Mutating a minibinder against a Fido domain protein

The target is a Fido domain-containing protein from Microbacteriaceae.

Target sequence: MTEFLDPEDVEALLDEEGFHYKDGARGRNLLLSALAAPMPVFGEDVHPTLDEKAAVLLLAVMRNHALADGNKRLAWLVTAAFLELNGVDLVVDDVDGADRFLRSVASGGVALGDVAKWVRERMHPIA

Starting binder sequence: MEVDEEDFTPGGRGLLDDPELRAEFRELAEEAIREEAAEELGEPDLDAFEVSIQSAVVLYSEKTNSVLLVVQALVEYEGREYFINAMAATPLN

Every structure and change in binding described here is a computer prediction, not a measurement.

Problem: Is predicted binding lost on mutating the binder's alanine 56 to phenylalanine?

Solution: Yes, it declines sharply, and the starting design remains the incumbent. Ala56, on the first strand, lies against target Phe42. The new ring touches Phe42 too, but binder Leu16, Phe25 and Ala29 all lose hold of it. The extra bulk probably crowds the pocket that receives this target ring.

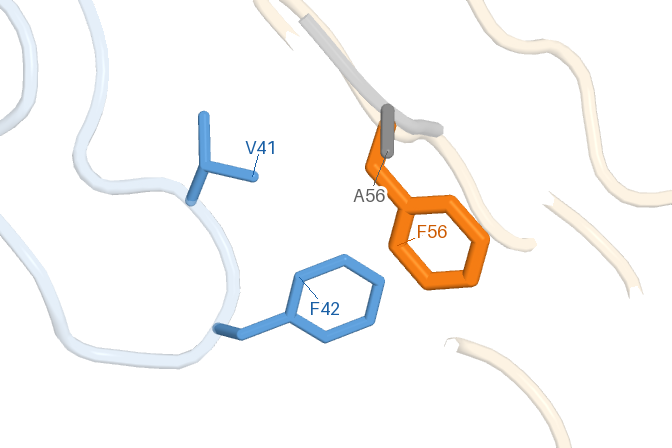
Alanine 56 to phenylalanine, with the old side chain in gray, the new one in orange, and target Val41 and Phe42 in blue. The close-ups each come from a single predicted structure, whose polar contacts are dashed; the text counts only contacts that most of the models share.

Problem: Does changing the binder's phenylalanine 8 to tyrosine and methionine 87 to phenylalanine weaken modelled binding?

Solution: No, it strengthens it, and this design becomes the incumbent. In its loop, Tyr8 only grazes target Arg28 and Asn29, where Phe8 made a backbone hydrogen bond to Arg28. On the third strand, Phe87 covers target Arg26 and Leu30 as methionine did. Binder Asn85 gains contact with target Leu30, while binder Gln72 settles against target Ser33 but loses hydrogen bonds to that residue's backbone and to Asn64. Neither mutation can be credited alone.

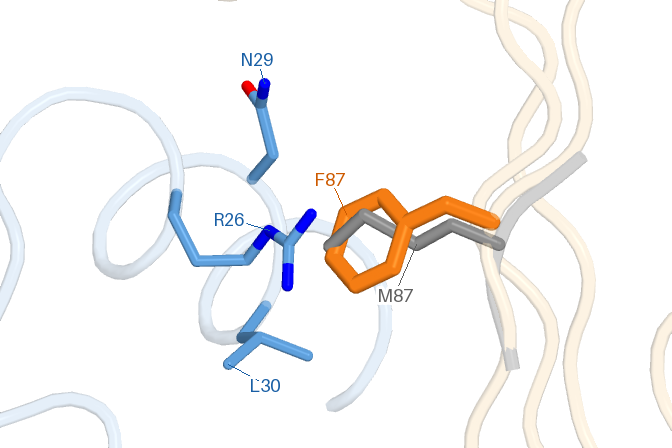
Methionine 87 to phenylalanine, beside target Arg26, Asn29 and Leu30.

Problem: Does methionine 1 to glutamate give this binder better predicted affinity than the incumbent has?

Solution: No, poorer affinity, so methionine stays. Neither residue makes lasting contact with the target from the start of the chain. Binder Gln72 even regains its hydrogen bonds to target Asn64 and the Ser33 backbone, so the contacts do not explain the decline.

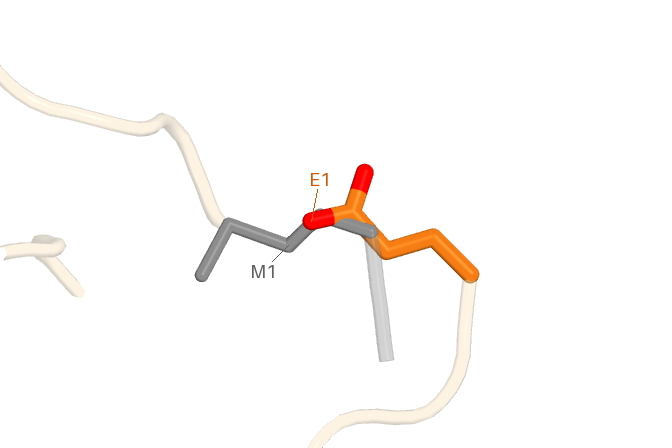
Methionine 1 to glutamate, with no target residue near enough to draw.

Problem: Will changing its glutamine 72 to methionine let the binder engage the target more strongly?

Solution: Yes, more strongly in the prediction, and Met72 joins the incumbent. On the second strand, Gln72 hydrogen-bonded to target Ser33 and rested against Ser33 and Asn64. Methionine instead meets target Ala37 and Ala60, whose methyl groups plausibly suit a flexible, nonpolar chain. Binder Phe83 also gains target Asn64. The improvement comes even though binder Val70 and Asn85 let go of target Leu30, and Val70 loses its backbone hydrogen bond to Ser33.

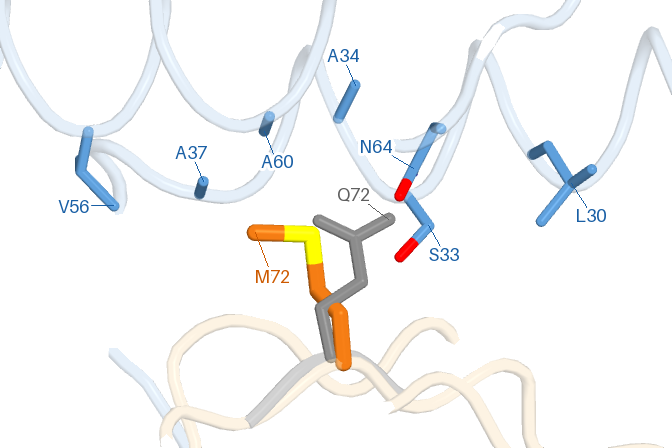
Glutamine 72 to methionine, among target Ser33, Ala37, Ala60 and Asn64.

Problem: Is this binder improved by mutating its glutamine 54 to serine and glutamate 81 to isoleucine?

Solution: It appears not; predicted binding worsens greatly, and both are dropped. Gln54, on the first strand, hydrogen-bonded to target His47, which the shorter serine merely brushes. Glu81, on the third strand, bonded to the backbone of target Leu112, whereas isoleucine finds no stable partner. Either lost hydrogen bond could be responsible.

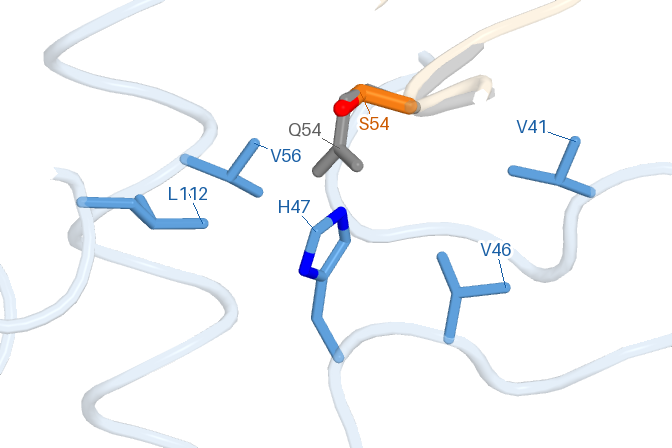
Glutamine 54 to serine, near target Val41, His47 and Val56.

Problem: Would swapping the incumbent for its phenylalanine 87 to aspartate variant improve our hit?

Solution: No, it is predicted to be a lateral change, and Phe87 stays. Aspartate trades the ring's contact with target Arg26 and Leu30 for a salt bridge to that arginine, while binder Glu5 loses a hydrogen bond to target Asn29. The charge pairing may roughly repay those losses.

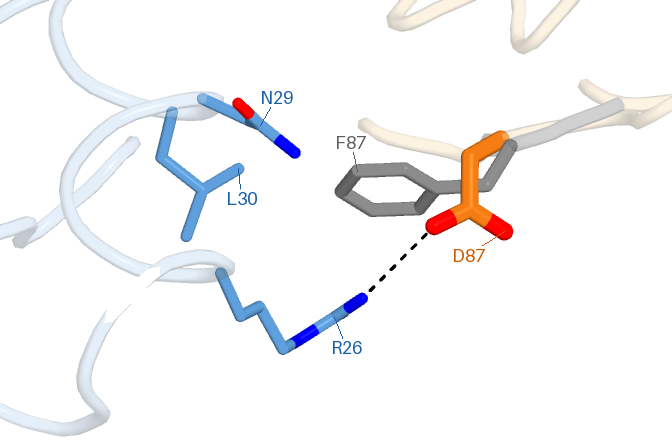
Phenylalanine 87 to aspartate, beside target Arg26, Asn29 and Leu30.

Problem: Is binding lost when the binder is mutated from leucine 59 to glutamate?

Solution: Yes, computed binding declines, so leucine is kept. This first-strand position gives up contact with target Asn29 for a salt bridge to target Arg28. Binder Asn85 recovers target Leu30, but binder Glu6 and Val70 part from target Ala25 and Ser33, respectively. A salt bridge has to compete with water, and this one apparently cannot make up for the disturbed fit.

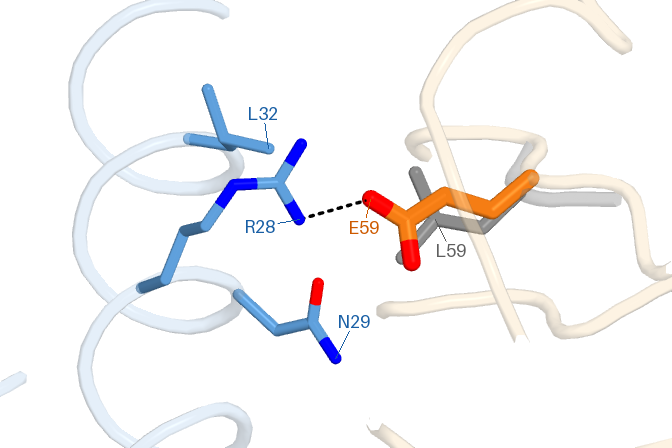
Leucine 59 to glutamate, near target Arg28, Asn29 and Leu32.

Problem: Does changing the binder's arginine 26 to lysine weaken binding?

Solution: No, predicted binding looks unaffected, and the incumbent stands. From the second helix, arginine leans on target Phe42 and hydrogen-bonds to its backbone. Lysine keeps the contact without the bond, suggesting that this bond contributes little.

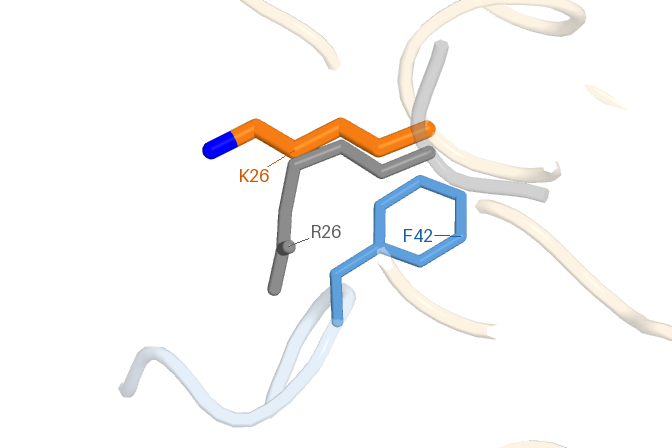
Arginine 26 to lysine, next to target Phe42.

Problem: Does isoleucine 53 to leucine give this binder better affinity than the incumbent has?

Solution: No, about equal affinity is predicted, so Ile53 remains. This first-strand side chain shifts from target Val41 to Phe42, and binder Arg26 exchanges its bond to the Phe42 backbone for a salt bridge with target Glu44. One nonpolar contact on this target loop seems about as good as another.

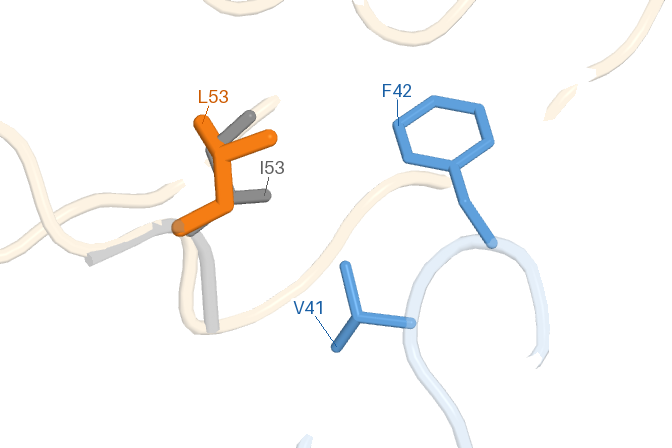
Isoleucine 53 to leucine, beside target Val41 and Phe42.

Problem: Will changing its alanine 56 to tryptophan let the binder engage the target more strongly?

Solution: No, far less strongly in the model, and alanine stays. Tryptophan reaches target Val41 as well as Phe42, but binder Leu16 and Arg22 lose Phe42, and binder Tyr8 loses a backbone hydrogen bond to target Arg28. As with phenylalanine, a big ring here appears to take up room that the target needs.

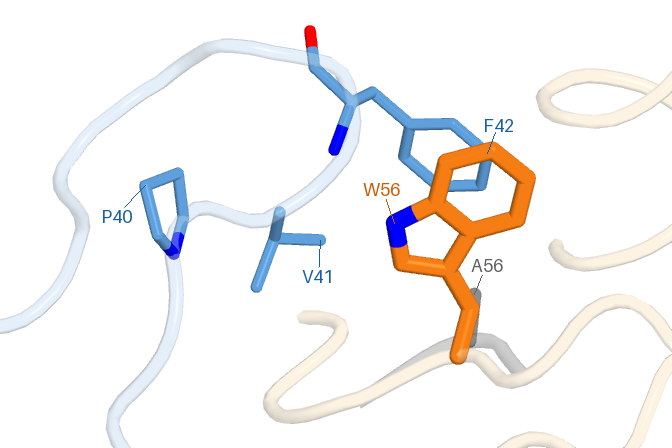
Alanine 56 to tryptophan, against target Pro40, Val41 and Phe42.

Problem: Is this binder improved by mutating its glutamine 54 to methionine?

Solution: It appears not; modelled binding worsens, and Gln54 is retained. Methionine is long enough to touch target His47 but does not reproduce the amide's hydrogen bond, which suggests that reach alone is not enough. Elsewhere, binder Arg26 loses its bond to the target Phe42 backbone, and binder Phe83 leaves target Asn64.

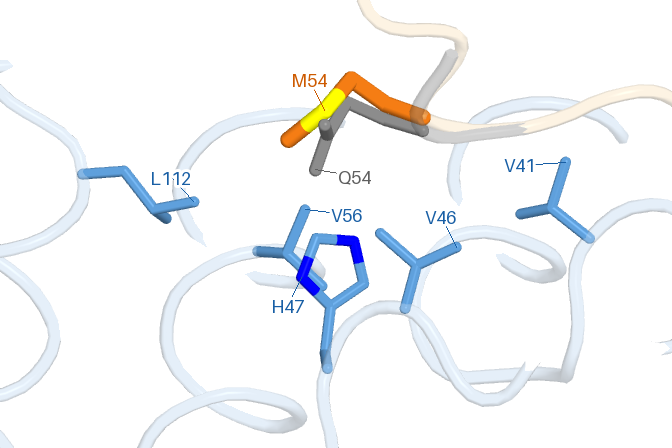
Glutamine 54 to methionine, near target Val46, His47 and Val56.

Problem: Would replacing the incumbent with a variant carrying methionine 72 to threonine and asparagine 85 to threonine improve our hit?

Solution: No, the prediction is a setback, and neither is kept. Thr72 hydrogen-bonds to target Ser33 and Asn64 but abandons Ala37 and Ala60. On the third strand, Thr85 preserves asparagine's bond to target Asn64 and adds contact with Leu30, while binder Phe83 slips off Asn64. The result fits a nonpolar preference at position 72, though the paired mutation leaves that uncertain.

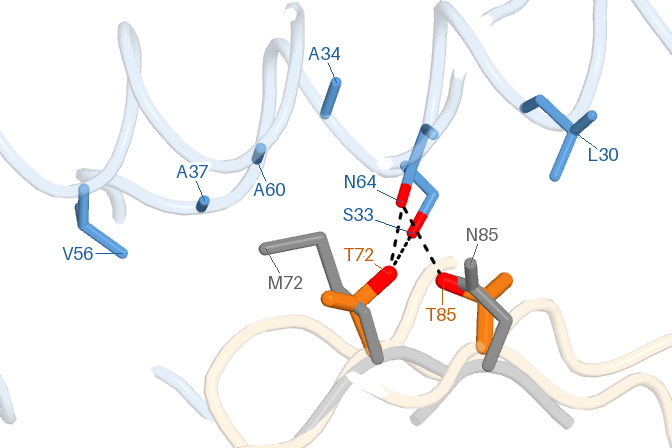
Methionine 72 to threonine and asparagine 85 to threonine, among target Leu30, Ser33, Ala37, Ala60 and Asn64.

Problem: Is binding lost on mutating the binder's leucine 74 to phenylalanine?

Solution: No, a gain is predicted, and this design becomes the incumbent. From the second strand, leucine touched only target Leu112, whereas phenylalanine spans target Leu59 and Leu112. The broader ring probably covers this greasy patch more fully. Binder Asn85 also regains target Leu30, although binder Arg26 loses its bond to the target Phe42 backbone.

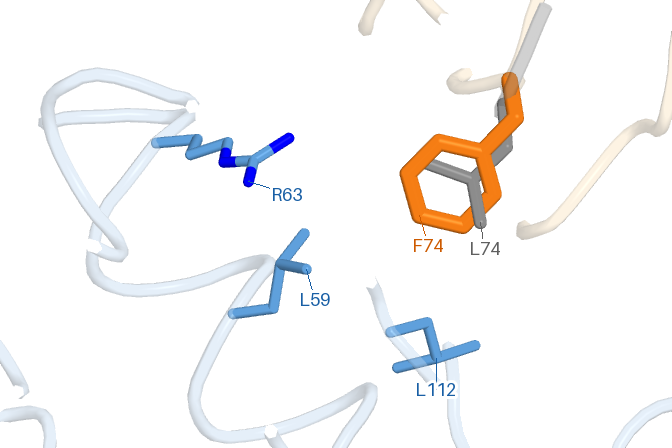
Leucine 74 to phenylalanine, beside target Leu59, Arg63 and Leu112.

Problem: Does changing the binder's phenylalanine 74 to isoleucine weaken predicted binding?

Solution: Yes, it does, so Phe74 stays. Like leucine, isoleucine touches target Leu112 and misses target Leu59. Binder Ile53, Glu81 and Phe83 pick up target Phe42, Ala111 and Ala60, respectively, without closing the gap. This supports the idea that spanning both leucines is what helps.

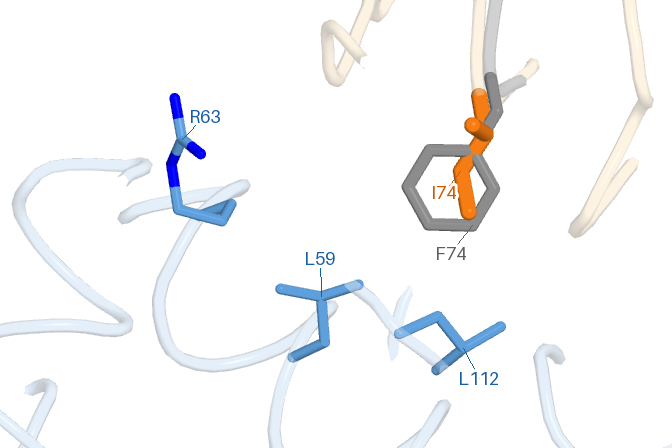
Phenylalanine 74 to isoleucine, beside target Leu59, Arg63 and Leu112.

Problem: Do leucine 59 to isoleucine and phenylalanine 83 to arginine give this binder better affinity than the incumbent has?

Solution: No, far poorer predicted affinity, and both are discarded. Binder Leu59 had rested on target Asn29, and Phe83, on the third strand, on target Leu59, Arg63 and Asn64. The variant cannot be placed reliably on the target, so its contacts are unknown. A positive charge beside target Arg63 could be repelled, but the branched isoleucine may also share the blame.

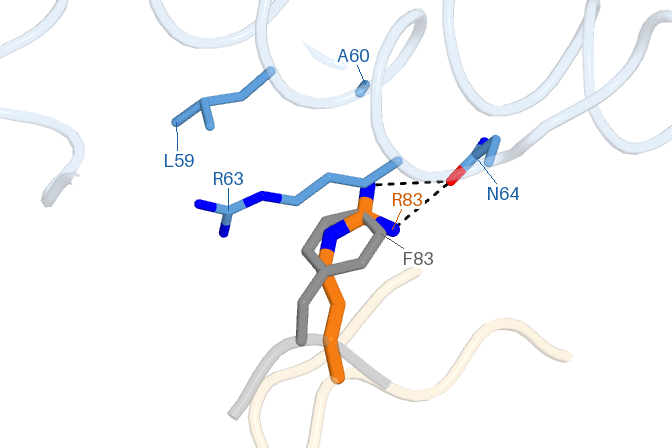
Phenylalanine 83 to arginine, with target Leu59, Ala60, Arg63 and Asn64.

Problem: Will changing its phenylalanine 87 to tryptophan let the binder engage the target more strongly?

Solution: No, about as strongly in the model, and the incumbent holds. Tryptophan lies on target Arg26 and Leu30 just as phenylalanine does, while binder Val70 loses target Ser33. The larger ring finds no new partner, which may be why it adds nothing.

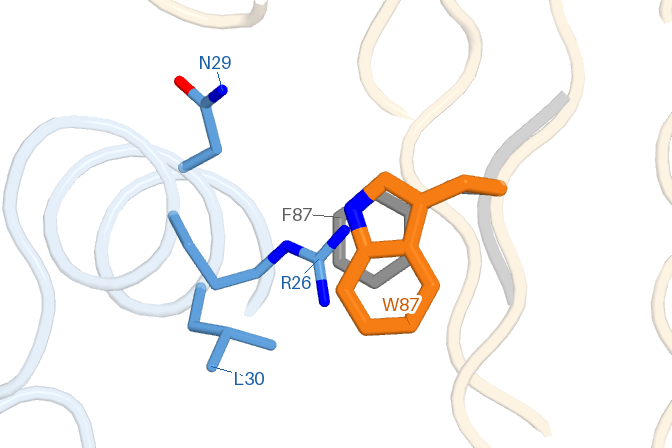
Phenylalanine 87 to tryptophan, beside target Arg26, Asn29 and Leu30.

Problem: Is this binder improved by mutating its glutamine 54 to phenylalanine?

Solution: It appears not; computed binding worsens severely, so glutamine stays. The ring meets target Val56 and forfeits the hydrogen bond to His47. Binder Val70 and Met72 gain contacts around target Ser33, but binder Ile53 and Phe83 lose target Val41 and Asn64, respectively. Every design that replaces Gln54 has lost the His47 bond and fared worse, suggesting that it matters.

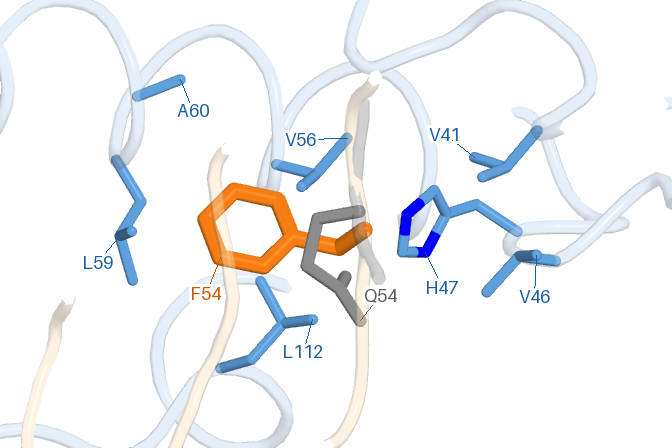
Glutamine 54 to phenylalanine, among target Val41, His47, Val56 and Leu59.

Problem: Would swapping the incumbent for a variant with serine 55 to arginine and phenylalanine 83 to tryptophan improve our hit?

Solution: No, a major setback is predicted, and neither carries forward. Ser55, on the first strand, had nestled against target Ala37 and hydrogen-bonded to the side chain and backbone of target Ser33. No trustworthy arrangement of the new complex emerges. Arginine may be too large for serine's niche, or tryptophan may fit poorly beside target Leu59 and Arg63; this design cannot separate the two.

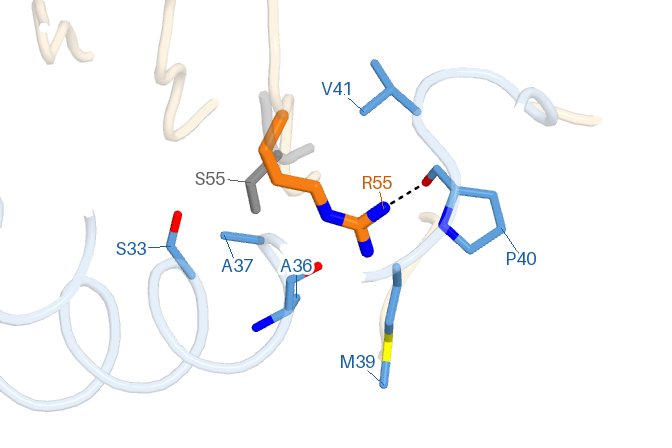
Serine 55 to arginine, with target Ser33, Ala36, Ala37 and Val41.

Problem: Is binding lost on mutating the binder's phenylalanine 87 to valine?

Solution: No, it is predicted to be preserved, though with no gain Phe87 stays. Valine only skims target Arg26 and no longer reaches Leu30, and binder Val70 loses target Ser33. Together with aspartate and tryptophan, this implies that position 87 is tolerant of both size and chemistry.

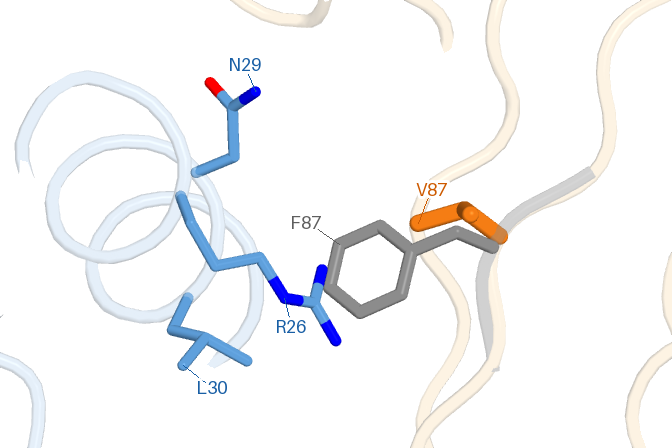
Phenylalanine 87 to valine, beside target Arg26, Asn29 and Leu30.

The best design carries phenylalanine 8 to tyrosine, glutamine 72 to methionine, leucine 74 to phenylalanine and methionine 87 to phenylalanine. It is predicted to bind far better than the start, and its interface is modelled with confidence.

Final binder sequence: MEVDEEDYTPGGRGLLDDPELRAEFRELAEEAIREEAAEELGEPDLDAFEVSIQSAVVLYSEKTNSVLLVVMAFVEYEGREYFINAFAATPLN

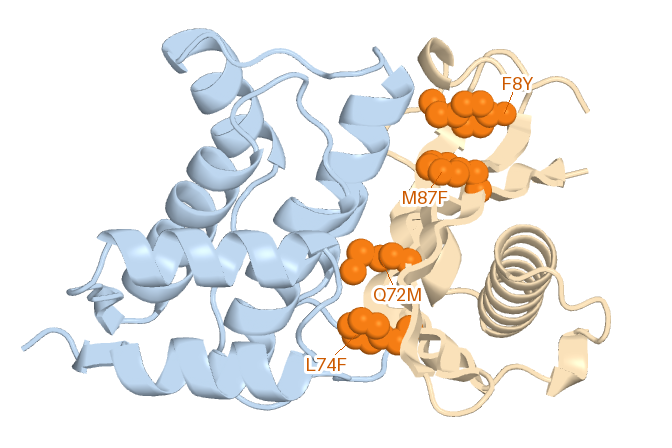
The whole final complex, with the target in pale blue, the binder in pale orange and the side chains that differ from the start as orange spheres.

Against this target, the predictions favor nonpolar side chains that reach nonpolar surface. On the binder's second strand, that means a flexible Met72 against target Ala37 and Ala60, and an aromatic Phe74 across target Leu59 and Leu112. They also favor leaving room for target Phe42, with a small alanine at binder position 56 and binder Leu16, Arg22, Phe25, Arg26 and Ala29 around the ring.

Among the polar contacts, binder Gln54 bonding to target His47 has the best support. Binder Ser55 at target Ser33 and binder Phe83 by target Arg63 also look worth keeping, though each was changed only alongside another mutation. There is more freedom at binder position 87, and positions 26 and 53 accept the conservative swaps tried.

The predictions argue against large rings at binder position 56, nonpolar replacements at 54, a polar side chain at 72 and a smaller aliphatic one at 74. They also disfavor glutamate at binder position 1, for no evident reason, and at 59, where leucine serves better despite the salt bridge on offer.